Student: What is the target, and how does the starting design sit on it?

Tutor: It is the Na+-translocating membrane potential-generating system MpsC domain-containing protein from Thermoactinomycetaceae, possibly just one domain of it.

Target sequence: MPAMSKGACEAKVCELFTKYHKDMVGRGTKHVRTMLSDELLLIEQDGVLTKEEQNILRFDENGRLIKDIRRRLFEAYRNRLEKEIEQVIGGTITFLAFDIQPVNEKIRVIYSVERLG

Starting minibinder: MSKKEKKILKELKKILEKYFAVRDNKGHLSKKTKKRYLKLLRKWDRDGAGNPDIKKIRDFVLSVVEADE

In silico complex, binder last:
């Protein structure tokens, strides 16, 4: 059975992250990039802060408040998102990290790929 | 993907696993470990591992390790 191409899987995962970000935060992101391999699934989201968060950042030392809020939001949808990702890639993943850099307006999500295809 | 490329990919994964394991415990990579990882990441770029997909992942890992404060 022909598997979906790596590029098609990457595009679908980008769509998933965009959808969930918009659903939870109320707006899209500037750019989403996905890198799928046999060992790793890496997602990078740029332009992730709302205008309100950008304004708060001046008063939020090292972005602590923004980091906490975004981690809590991510945890609210993580299980659903991961099930949908596994359906897209035809495999299984294990969560490695949610890495947020508020000053750079960037969120990285990192998975270990346990099985692919 | 070649045997060499598969090995590099597994090493990149190990670097990420170590980095986030240390950070989850409120630590930072030791100076020695960070220097070793940066040397490996730069070597793989210079050696021209040749695979654009591996290069993208290496660049991602490099950006993560370099951002460690």
């Amino acid at each position: 059975m022909p598997a979906m191409s790596k590029g098609a899987c990457e595009a679908k995962v980008c769509e998933l992250f965009t959808k969930y970000h918009k659903d939870m935060v109320g707006r899209g992101t500037k750019h989403v990039r996905t890198m799928l391999s046999d060992e790793l699934l890496l997602i990078e989201q740029d332009g992730v802060l709302t205008k309100e968060e950008q304004n708060i950042l001046r008063f939020d030392e090292n972005g602590r408040l923004i980091k906490d809020i975004r981690r809590r939001l991510f945890e609210a949808y993580r299980n659903r998102l991961e099930k949908e990702i596994e359906q897209v890639i035809g495999g299984t993943i294990t969560f490695l990290a949610f890495d947020i850099q508020p000053v750079n307006e960037k969120i990285r999500v990192i998975y270990s790929v346990e099985r692919l295809g | 993907m070649s045997k060499k490329e598969k090995k590099i990919l597994k090493e990149l994964k190990k670097i990420l696993e170590k980095y986030f394991a240390v950070r989850d415990n409120k630590g930072h990579l030791s100076k020695k470990t960070k220097k070793r990882y940066l040397k490996l990441l730069r070597k793989w770029d210079r050696d021209g591992a040749g695979n654009p997909d591996i290069k993208k992942i290496r660049d991602f890992v490099l950006s993560v390790v370099e951002a460690d404060e």

All structures and binding effects here are computed predictions, not measurements. The binder lays helices 1 and 3 across the target's strands. On helix 1, Leu9, Lys10 and Lys13 meet the target loop around Glu39, while Leu16 and Phe20 cover target Ile110. On helix 3, Ile57 and Phe60 rest against target Leu42, and Phe60 also reaches target Met35, Arg108 and Ile110.

Student: With that as the baseline, what does p.Lys13Tyr + p.Glu17Asp + p.Phe20Met do on helix 1?

Tutor: It gives a far poorer predicted binder, docked differently. Lys13 has a salt bridge to target Glu39 and a hydrogen bond to target Ser112, whereas Tyr13 lies over target Asp99, Arg108 and Ile110. Asp17 leaves target Leu96 for Gln101 and Arg108, and Met20 moves to target Met35. The old contacts probably hold the helix in register.

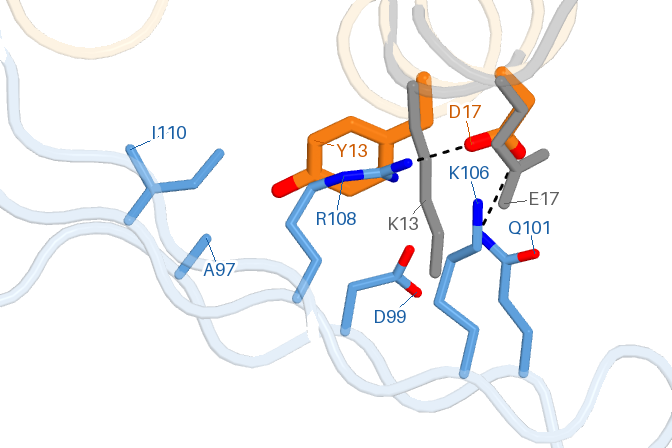
Close-up of p.Lys13Tyr + p.Glu17Asp near target Asp99, Arg108 and Ile110, with the old binder laid onto the new pose, old side chains gray, new ones orange and target residues blue. These views use one predicted model apiece and draw its polar contacts as dashes; the text follows the consensus of the predictions, so the two can differ.

Student: And p.Lys13Glu + p.Leu16Met + p.Phe20His, on the same helix?

Tutor: The modelled interface deteriorates sharply, leaving no reliable placement. Glu13 would bring a negative charge toward target Glu39, and histidine offers a more polar ring to target Ala97 and Ile110. Either could hurt, as could replacing Leu16.

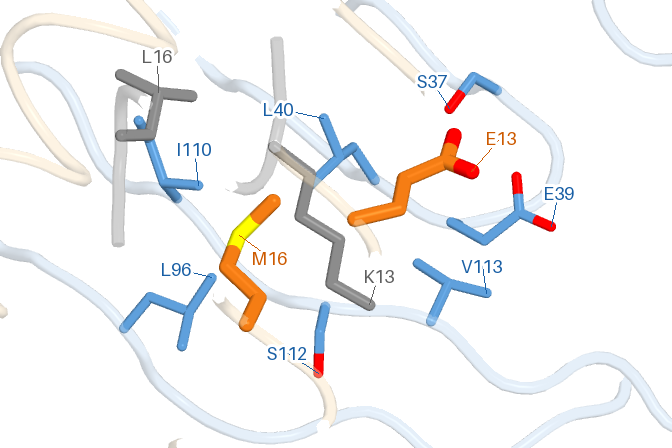
The p.Lys13Glu + p.Leu16Met replacements with target Glu39, Leu40, Ile110 and Ser112.

Student: What about p.Phe20Tyr + p.Lys56Arg + p.Ala67Glu, across helices 1 and 3?

Tutor: This is a better predicted binder and becomes the baseline. Tyr20 keeps the ring's packing, extends it to target Leu96 and hydrogen-bonds to target Asp99. Arg56 still lies on target Met35 and gains a salt bridge to target Glu10, despite the like charge of target Lys6 nearby. Where Ala67 only grazes the target, Glu67 hydrogen-bonds to its Gln101 and pairs with its Arg108. Each adds a suitable polar partner, so all three may contribute.

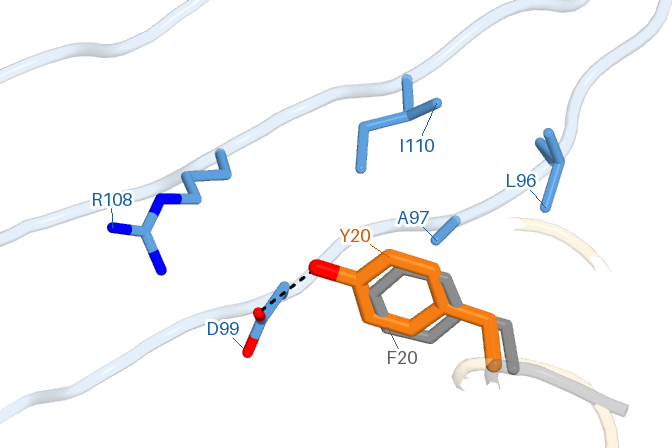
The p.Phe20Tyr replacement beside target Leu96, Ala97, Asp99 and Ile110.

Student: How does p.Lys10Leu + p.Tyr20Gln + p.Arg56Thr + p.Phe60Val compare?

Tutor: Predicted binding is about unchanged, and the baseline stays. Leu10 still meets target Glu39, but Gln20 makes only glancing contact. The binder shifts, with Thr56 hydrogen-bonding to target Arg33 and Val60 sitting on target Asp99, Arg108 and Ile110. Lys13 loses its bond to target Ser112, while Asp53 gains a salt bridge to target Arg33. The new contacts seem to offset the losses.

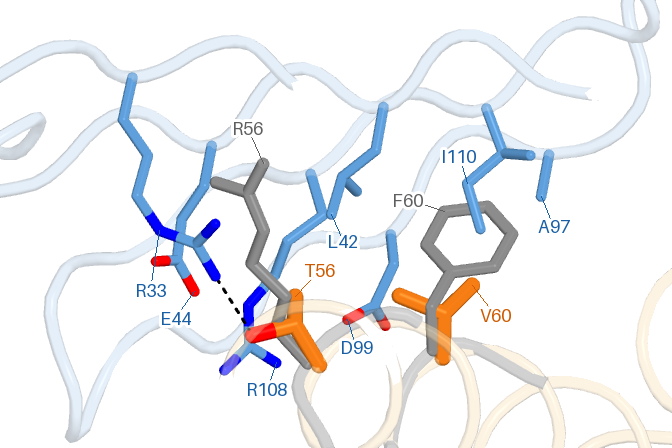
The p.Phe60Val + p.Arg56Thr replacements near target Arg33, Leu42 and Arg108, with the old binder laid onto the new pose.

Student: What comes of p.Lys14Phe + p.Asp47Glu + p.Asp53Lys + p.Phe60Tyr, which involves all three helices?

Tutor: The modelled interface deteriorates. Positions 14 and 47 stay clear of the target. Lys53 trades a salt bridge with target Lys6 for one with target Glu10. Tyr60 bonds to target Asp99 but leaves target Met35, and helix 1 loses contacts, including Leu16 against target Ile110. The new polar bonds may come at the expense of packing.

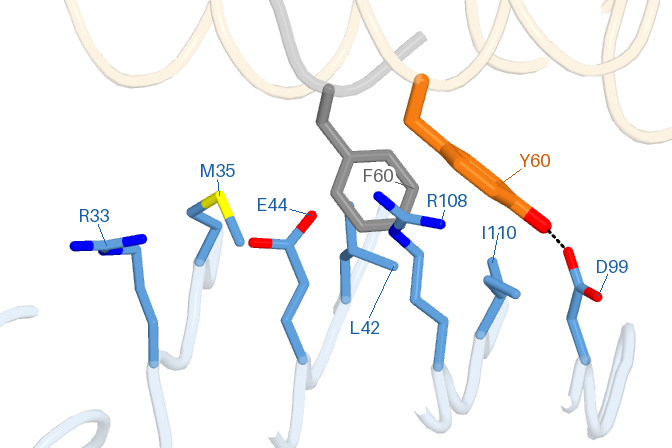
The p.Phe60Tyr replacement among target Met35, Leu42, Asp99 and Arg108.

Student: Suppose the hydroxyl moves between rings, in p.Tyr20Phe + p.Phe60Tyr + p.Glu67Ala?

Tutor: That design is a poorer predicted binder. Tyr60 takes over the hydrogen bond to target Asp99 from position 20, but gives up target Met35 and Leu42. Ala67 cannot keep the glutamate's bonds to target Gln101 and Arg108. Moving the hydroxyl apparently does not make up for these losses.

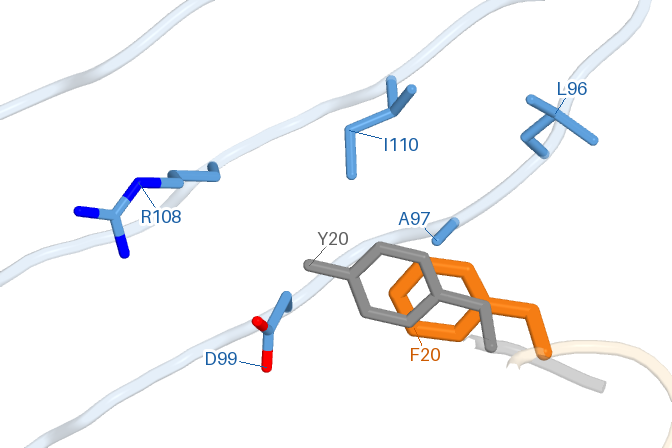
The p.Tyr20Phe replacement with target Leu96, Ala97 and Asp99.

Student: Where does p.Lys13Ala + p.Arg56Lys + p.Ile57Leu + p.Glu67Ile lead?

Tutor: To a much poorer predicted binder, whose position is uncertain. Ala13 and Ile67 cannot form the salt bridges to target Glu39 and Arg108. Those losses look more serious than restoring Lys56 or reshaping residue 57 against target Leu42, though the effects are not separated.

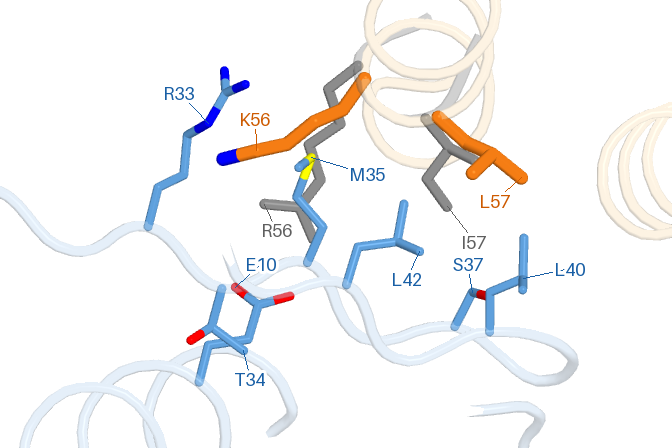
The p.Arg56Lys + p.Ile57Leu replacements, laid onto the earlier pose near target Glu10, Met35 and Leu42.

Student: And p.Leu12Lys + p.Glu17Asp + p.Tyr20Leu, all on helix 1?

Tutor: The modelled interface deteriorates severely, and no dependable arrangement emerges. Leu20 lacks the hydroxyl for target Asp99, and the shorter Asp17 may not reach target Leu96. Leu12 has no lasting target contact, so a charge there might instead disturb the binder's own fold.

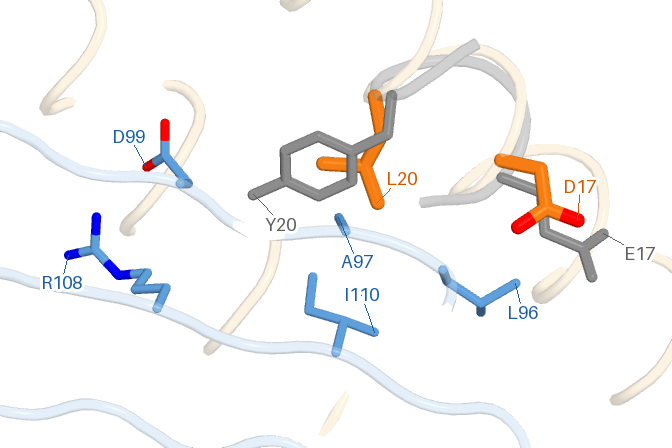
The p.Tyr20Leu + p.Glu17Asp replacements near target Leu96, Ala97 and Asp99.

Student: How does p.Leu12Gln + p.Lys13Arg + p.Arg56Asp + p.Glu67Met fare?

Tutor: It is a far poorer predicted binder, with no trustworthy docking. Asp56 would face target Glu10 with the same charge, and Met67 cannot form a salt bridge with target Arg108. Arg13 preserves the positive charge, but with these replacements and Gln12 alongside, we cannot tell whether it can stand in for lysine.

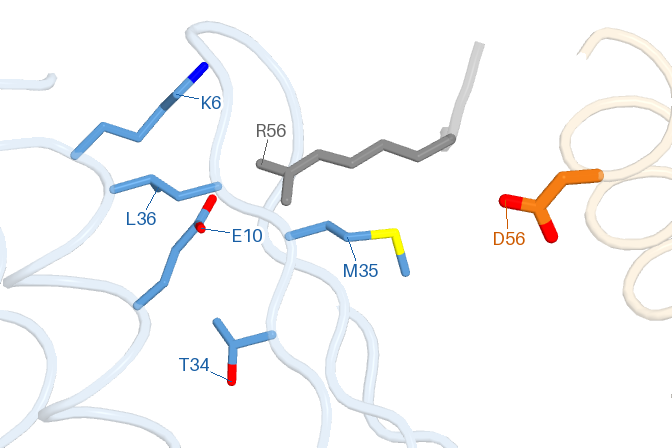
The p.Arg56Asp replacement, laid onto the earlier pose beside target Lys6, Glu10 and Met35.

Student: What happens with p.Lys13Glu + p.Gly50Ala + p.Arg56Ser + p.Phe60Tyr?

Tutor: Here the modelled interface deteriorates greatly, and the binder has no settled position. Glu13 again likely repels target Glu39, Ser56 cannot keep the salt bridge to target Glu10, and Tyr60 adds polarity near target Met35 and Leu42. Gly50 lies in a binder loop without steady target contact.

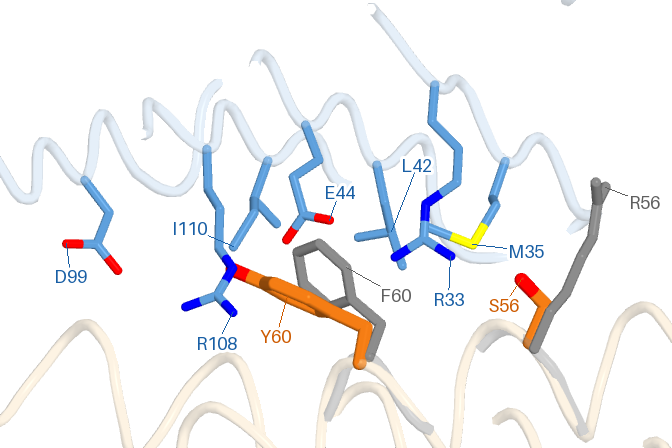
The p.Phe60Tyr + p.Arg56Ser replacements, laid onto the earlier pose near target Met35, Leu42 and Arg108.

Student: What about p.Tyr20Phe + p.Ala21Asp + p.Phe60Tyr?

Tutor: A much poorer predicted binder results. Phe20 loses target Leu96 and the bond to target Asp99, and this time Tyr60 keeps its packing without supplying that bond. Leu16 also leaves target Ile110, and Ser63 releases target Arg108. These changes hardly explain so large a drop. Asp21, off the interface, may unsettle helix 1, since aspartate favors helices less than alanine does.

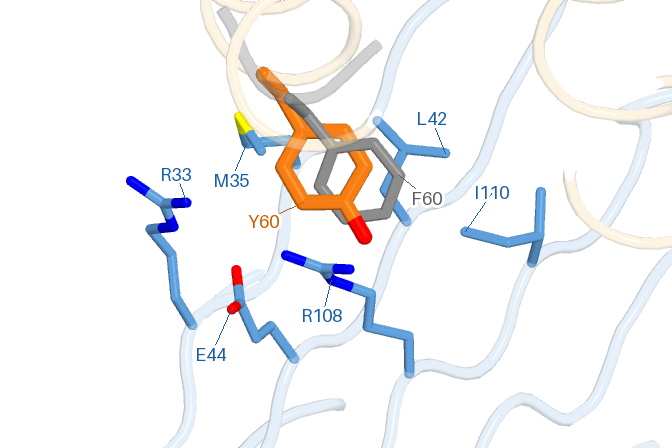
The p.Phe60Tyr replacement beside target Met35, Leu42, Arg108 and Ile110.

Student: And p.Lys10Arg + p.Ile57Val + p.Val64Leu + p.Glu67Leu, mostly on helix 3?

Tutor: The modelled interface deteriorates, and the binder slides. Arg10 gains a salt bridge to target Glu39, but Val57 moves from target Leu42 to Leu40, Leu64 comes off target Arg108, and Leu67 has no steady partner. Leu16 also loses target Leu40 and Ile110. The added charge pairing seems unable to repay all that.

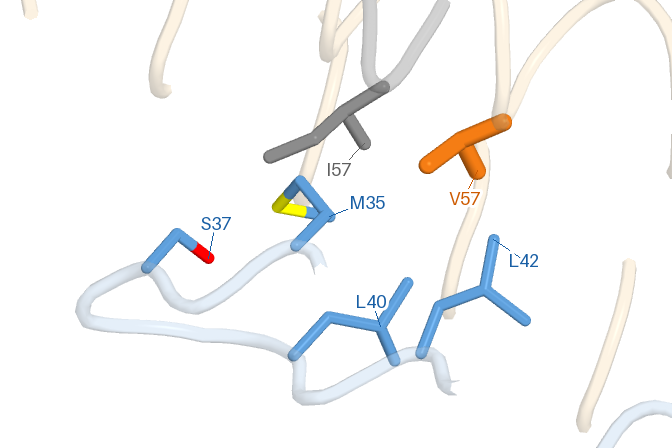
The p.Ile57Val replacement with target Met35, Leu40 and Leu42.

Student: What is the effect of p.Leu9Arg + p.Leu16Val + p.Arg56Trp + p.Glu67His?

Tutor: The design is a far poorer predicted binder. Trp56 spreads over target Arg33, Met35, Leu42 and Glu44, yet Phe60 loses target Met35, perhaps crowded out. Arg9 leaves the target's Glu39 loop, the smaller Val16 misses target Leu40, and His67 merely brushes target Gln101. A large new contact need not offset scattered losses.

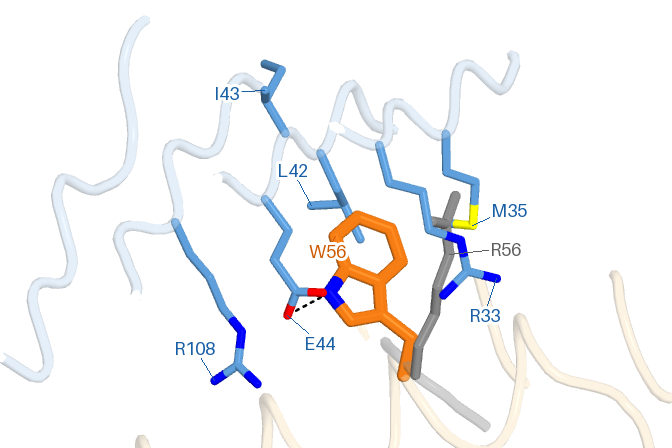
The p.Arg56Trp replacement near target Arg33, Met35, Leu42 and Glu44, with the old binder laid onto the new pose.

Student: How about p.Leu12Ile + p.Lys13Val + p.Leu16Arg + p.Ser63Thr?

Tutor: The modelled interface deteriorates badly, with no credible fit. Val13 cannot make lysine's polar bonds, and Arg16 would push a charge against hydrophobic target Leu40 and Ile110. These seem likelier causes than the milder replacements at position 12, off the interface, and position 63, beside target Arg108.

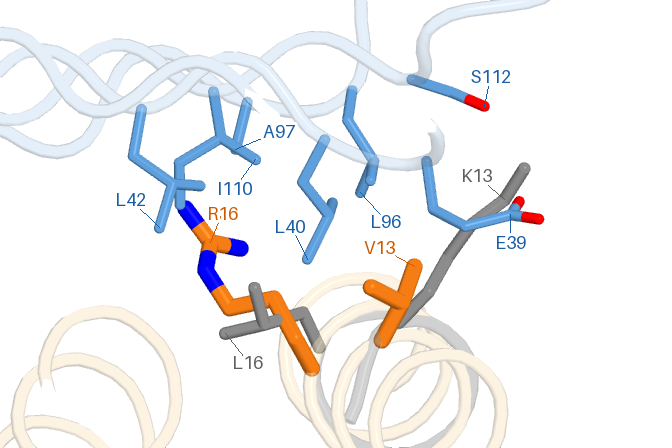
The p.Lys13Val + p.Leu16Arg replacements, laid onto the earlier pose near target Glu39, Leu40 and Ile110.

Student: What does p.Leu9Trp + p.Leu16Tyr + p.Phe60Thr give?

Tutor: A much poorer predicted binder, again without a convincing placement. The larger rings may not fit where Leu9 meets target Ser37 and Glu39, or where Leu16 meets target Leu40 and Ile110. Thr60 gives up a broad nonpolar surface, although size alone is a doubtful explanation, since an earlier design tolerates valine there.

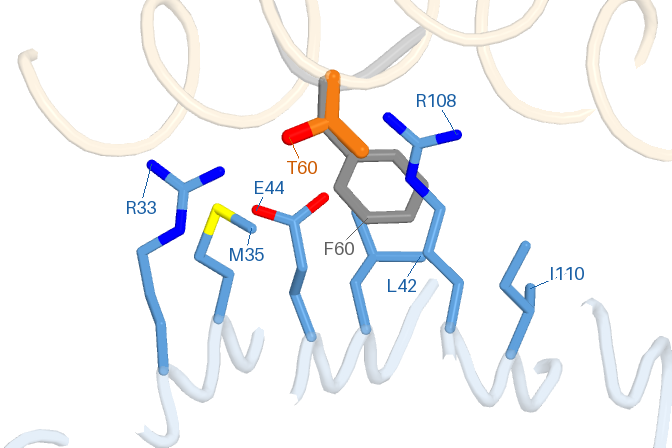
The p.Phe60Thr replacement, laid onto the earlier pose among target Met35, Leu42 and Ile110.

Student: And p.Lys26Gly + p.Asp47Glu + p.Gly48Ala + p.Ser63Asp, in a loop and helices 2 and 3?

Tutor: The modelled interface improves, and this becomes the baseline. The contacts do not explain why. Positions 26, 47 and 48 have no steady target contact before or after, Asp63 only skims target Arg108 where serine forms a hydrogen bond, and Arg23 comes near the like-charged target Lys67. Glu47 and Ala48 may steady helix 2, or Asp63 may attract the arginine from a distance, but no replacement can be singled out.

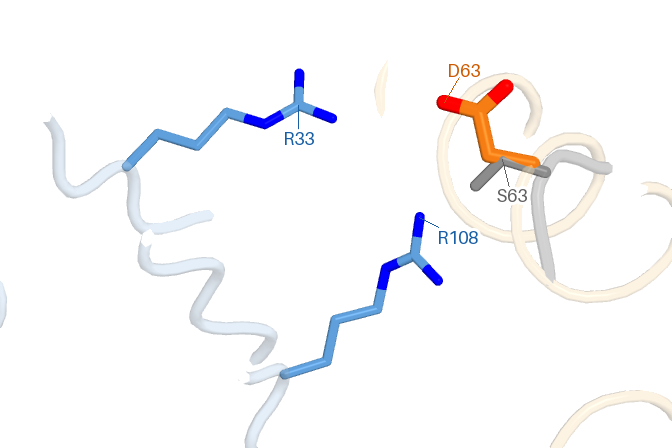
The p.Ser63Asp replacement near target Arg33 and Arg108.

Student: Against that baseline, how does p.Tyr20Phe + p.Arg56Ser + p.Glu67Ala do?

Tutor: It is a far poorer predicted binder. Phe20 loses target Asp99 and Ile110, and Ala67 loses target Gln101 and Arg108. The binder shifts, and Ser56 bonds to target Glu44 and Arg108 instead of Glu10. Since this removes all the side chains introduced by the earlier improvement, it supports their value as a group.

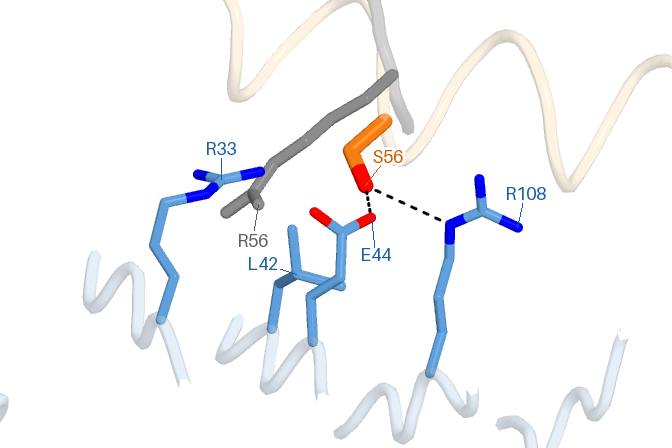
The p.Arg56Ser replacement near target Arg33, Glu44 and Arg108, with the old binder laid onto the new pose.

Student: What about p.Lys13Tyr + p.Phe60Tyr + p.Glu67Ser?

Tutor: The modelled interface deteriorates steeply, leaving the docking unresolved. Neutral Tyr13 and Ser67 cannot form salt bridges with target Glu39 and Arg108, which probably loosens both contacting helices. Whether Tyr60 adds to the damage is unclear.

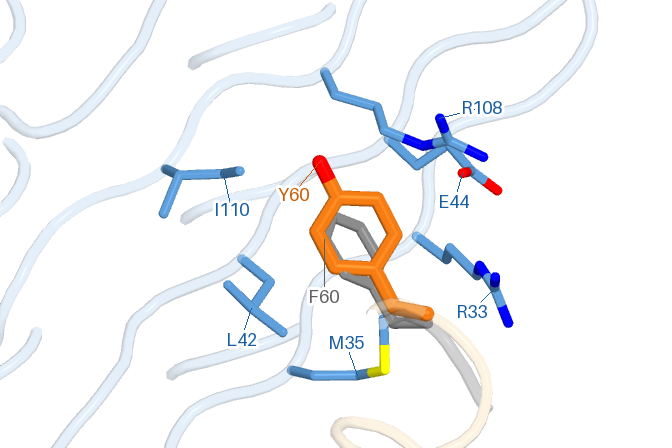
The p.Phe60Tyr replacement, laid onto the earlier pose beside target Met35, Leu42 and Arg108.

Student: And p.Leu9Lys + p.Arg56Ser + p.Phe60Tyr?

Tutor: This is a much poorer predicted binder. Lys9 only grazes the target loop that leucine rests on, despite its acidic residues. Ser56 keeps target Met35 but loses the salt bridge to target Glu10. Tyr60 bonds to the backbone of target Ile43 and leaves target Ile110. Lost packing and charge pairing plausibly outweigh the new bonds, including Arg23's salt bridge to target Asp99.

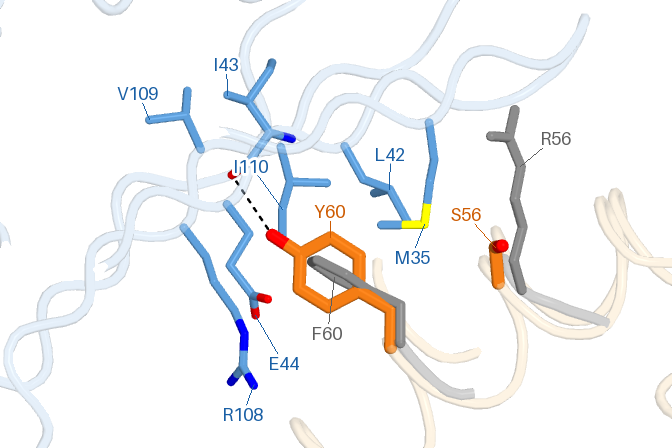
The p.Phe60Tyr + p.Arg56Ser replacements with target Met35, Leu42, Ile43 and Arg108.

Student: Which design is best overall?

Tutor: The one carrying p.Phe20Tyr + p.Lys26Gly + p.Asp47Glu + p.Gly48Ala + p.Lys56Arg + p.Ser63Asp + p.Ala67Glu. It is a better predicted binder than the start, with a confidently modelled interface.

Final sequence: MSKKEKKILKELKKILEKYYAVRDNGGHLSKKTKKRYLKLLRKWDREAAGNPDIKRIRDFVLDVVEEDE

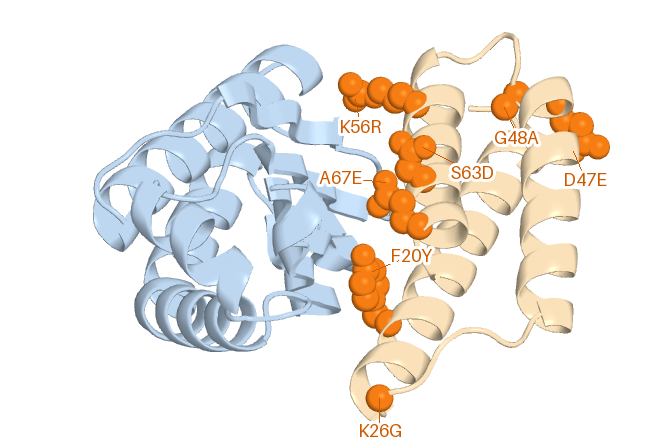
The whole final complex, with the target pale blue, the binder pale orange and side chains that differ from the start as orange spheres.

Student: So what does this target want from a binder?

Tutor: The predictions favor nonpolar packing ringed by matched polar partners. Binder Leu16, Ile57 and Phe60 cover the target patch of Met35, Leu40, Leu42 and Ile110, with Leu9 against the target loop and Val64 against target Arg108. Around them, the favored pairings are binder Lys13 with target Glu39 and Ser112, binder Tyr20 with target Asp99, binder Arg56 with target Glu10, and binder Glu67 with target Gln101 and Arg108.

They disfavor replacing Leu9, Lys13, Leu16 or Glu67, and putting tyrosine at position 60, since every such design is a poorer predicted binder. Positions 20, 56 and 60 show some freedom when changed together in a shifted pose. Because replacements always come in groups, these preferences remain inferences, but the predictions generally favor adding polar bonds while keeping the existing packing.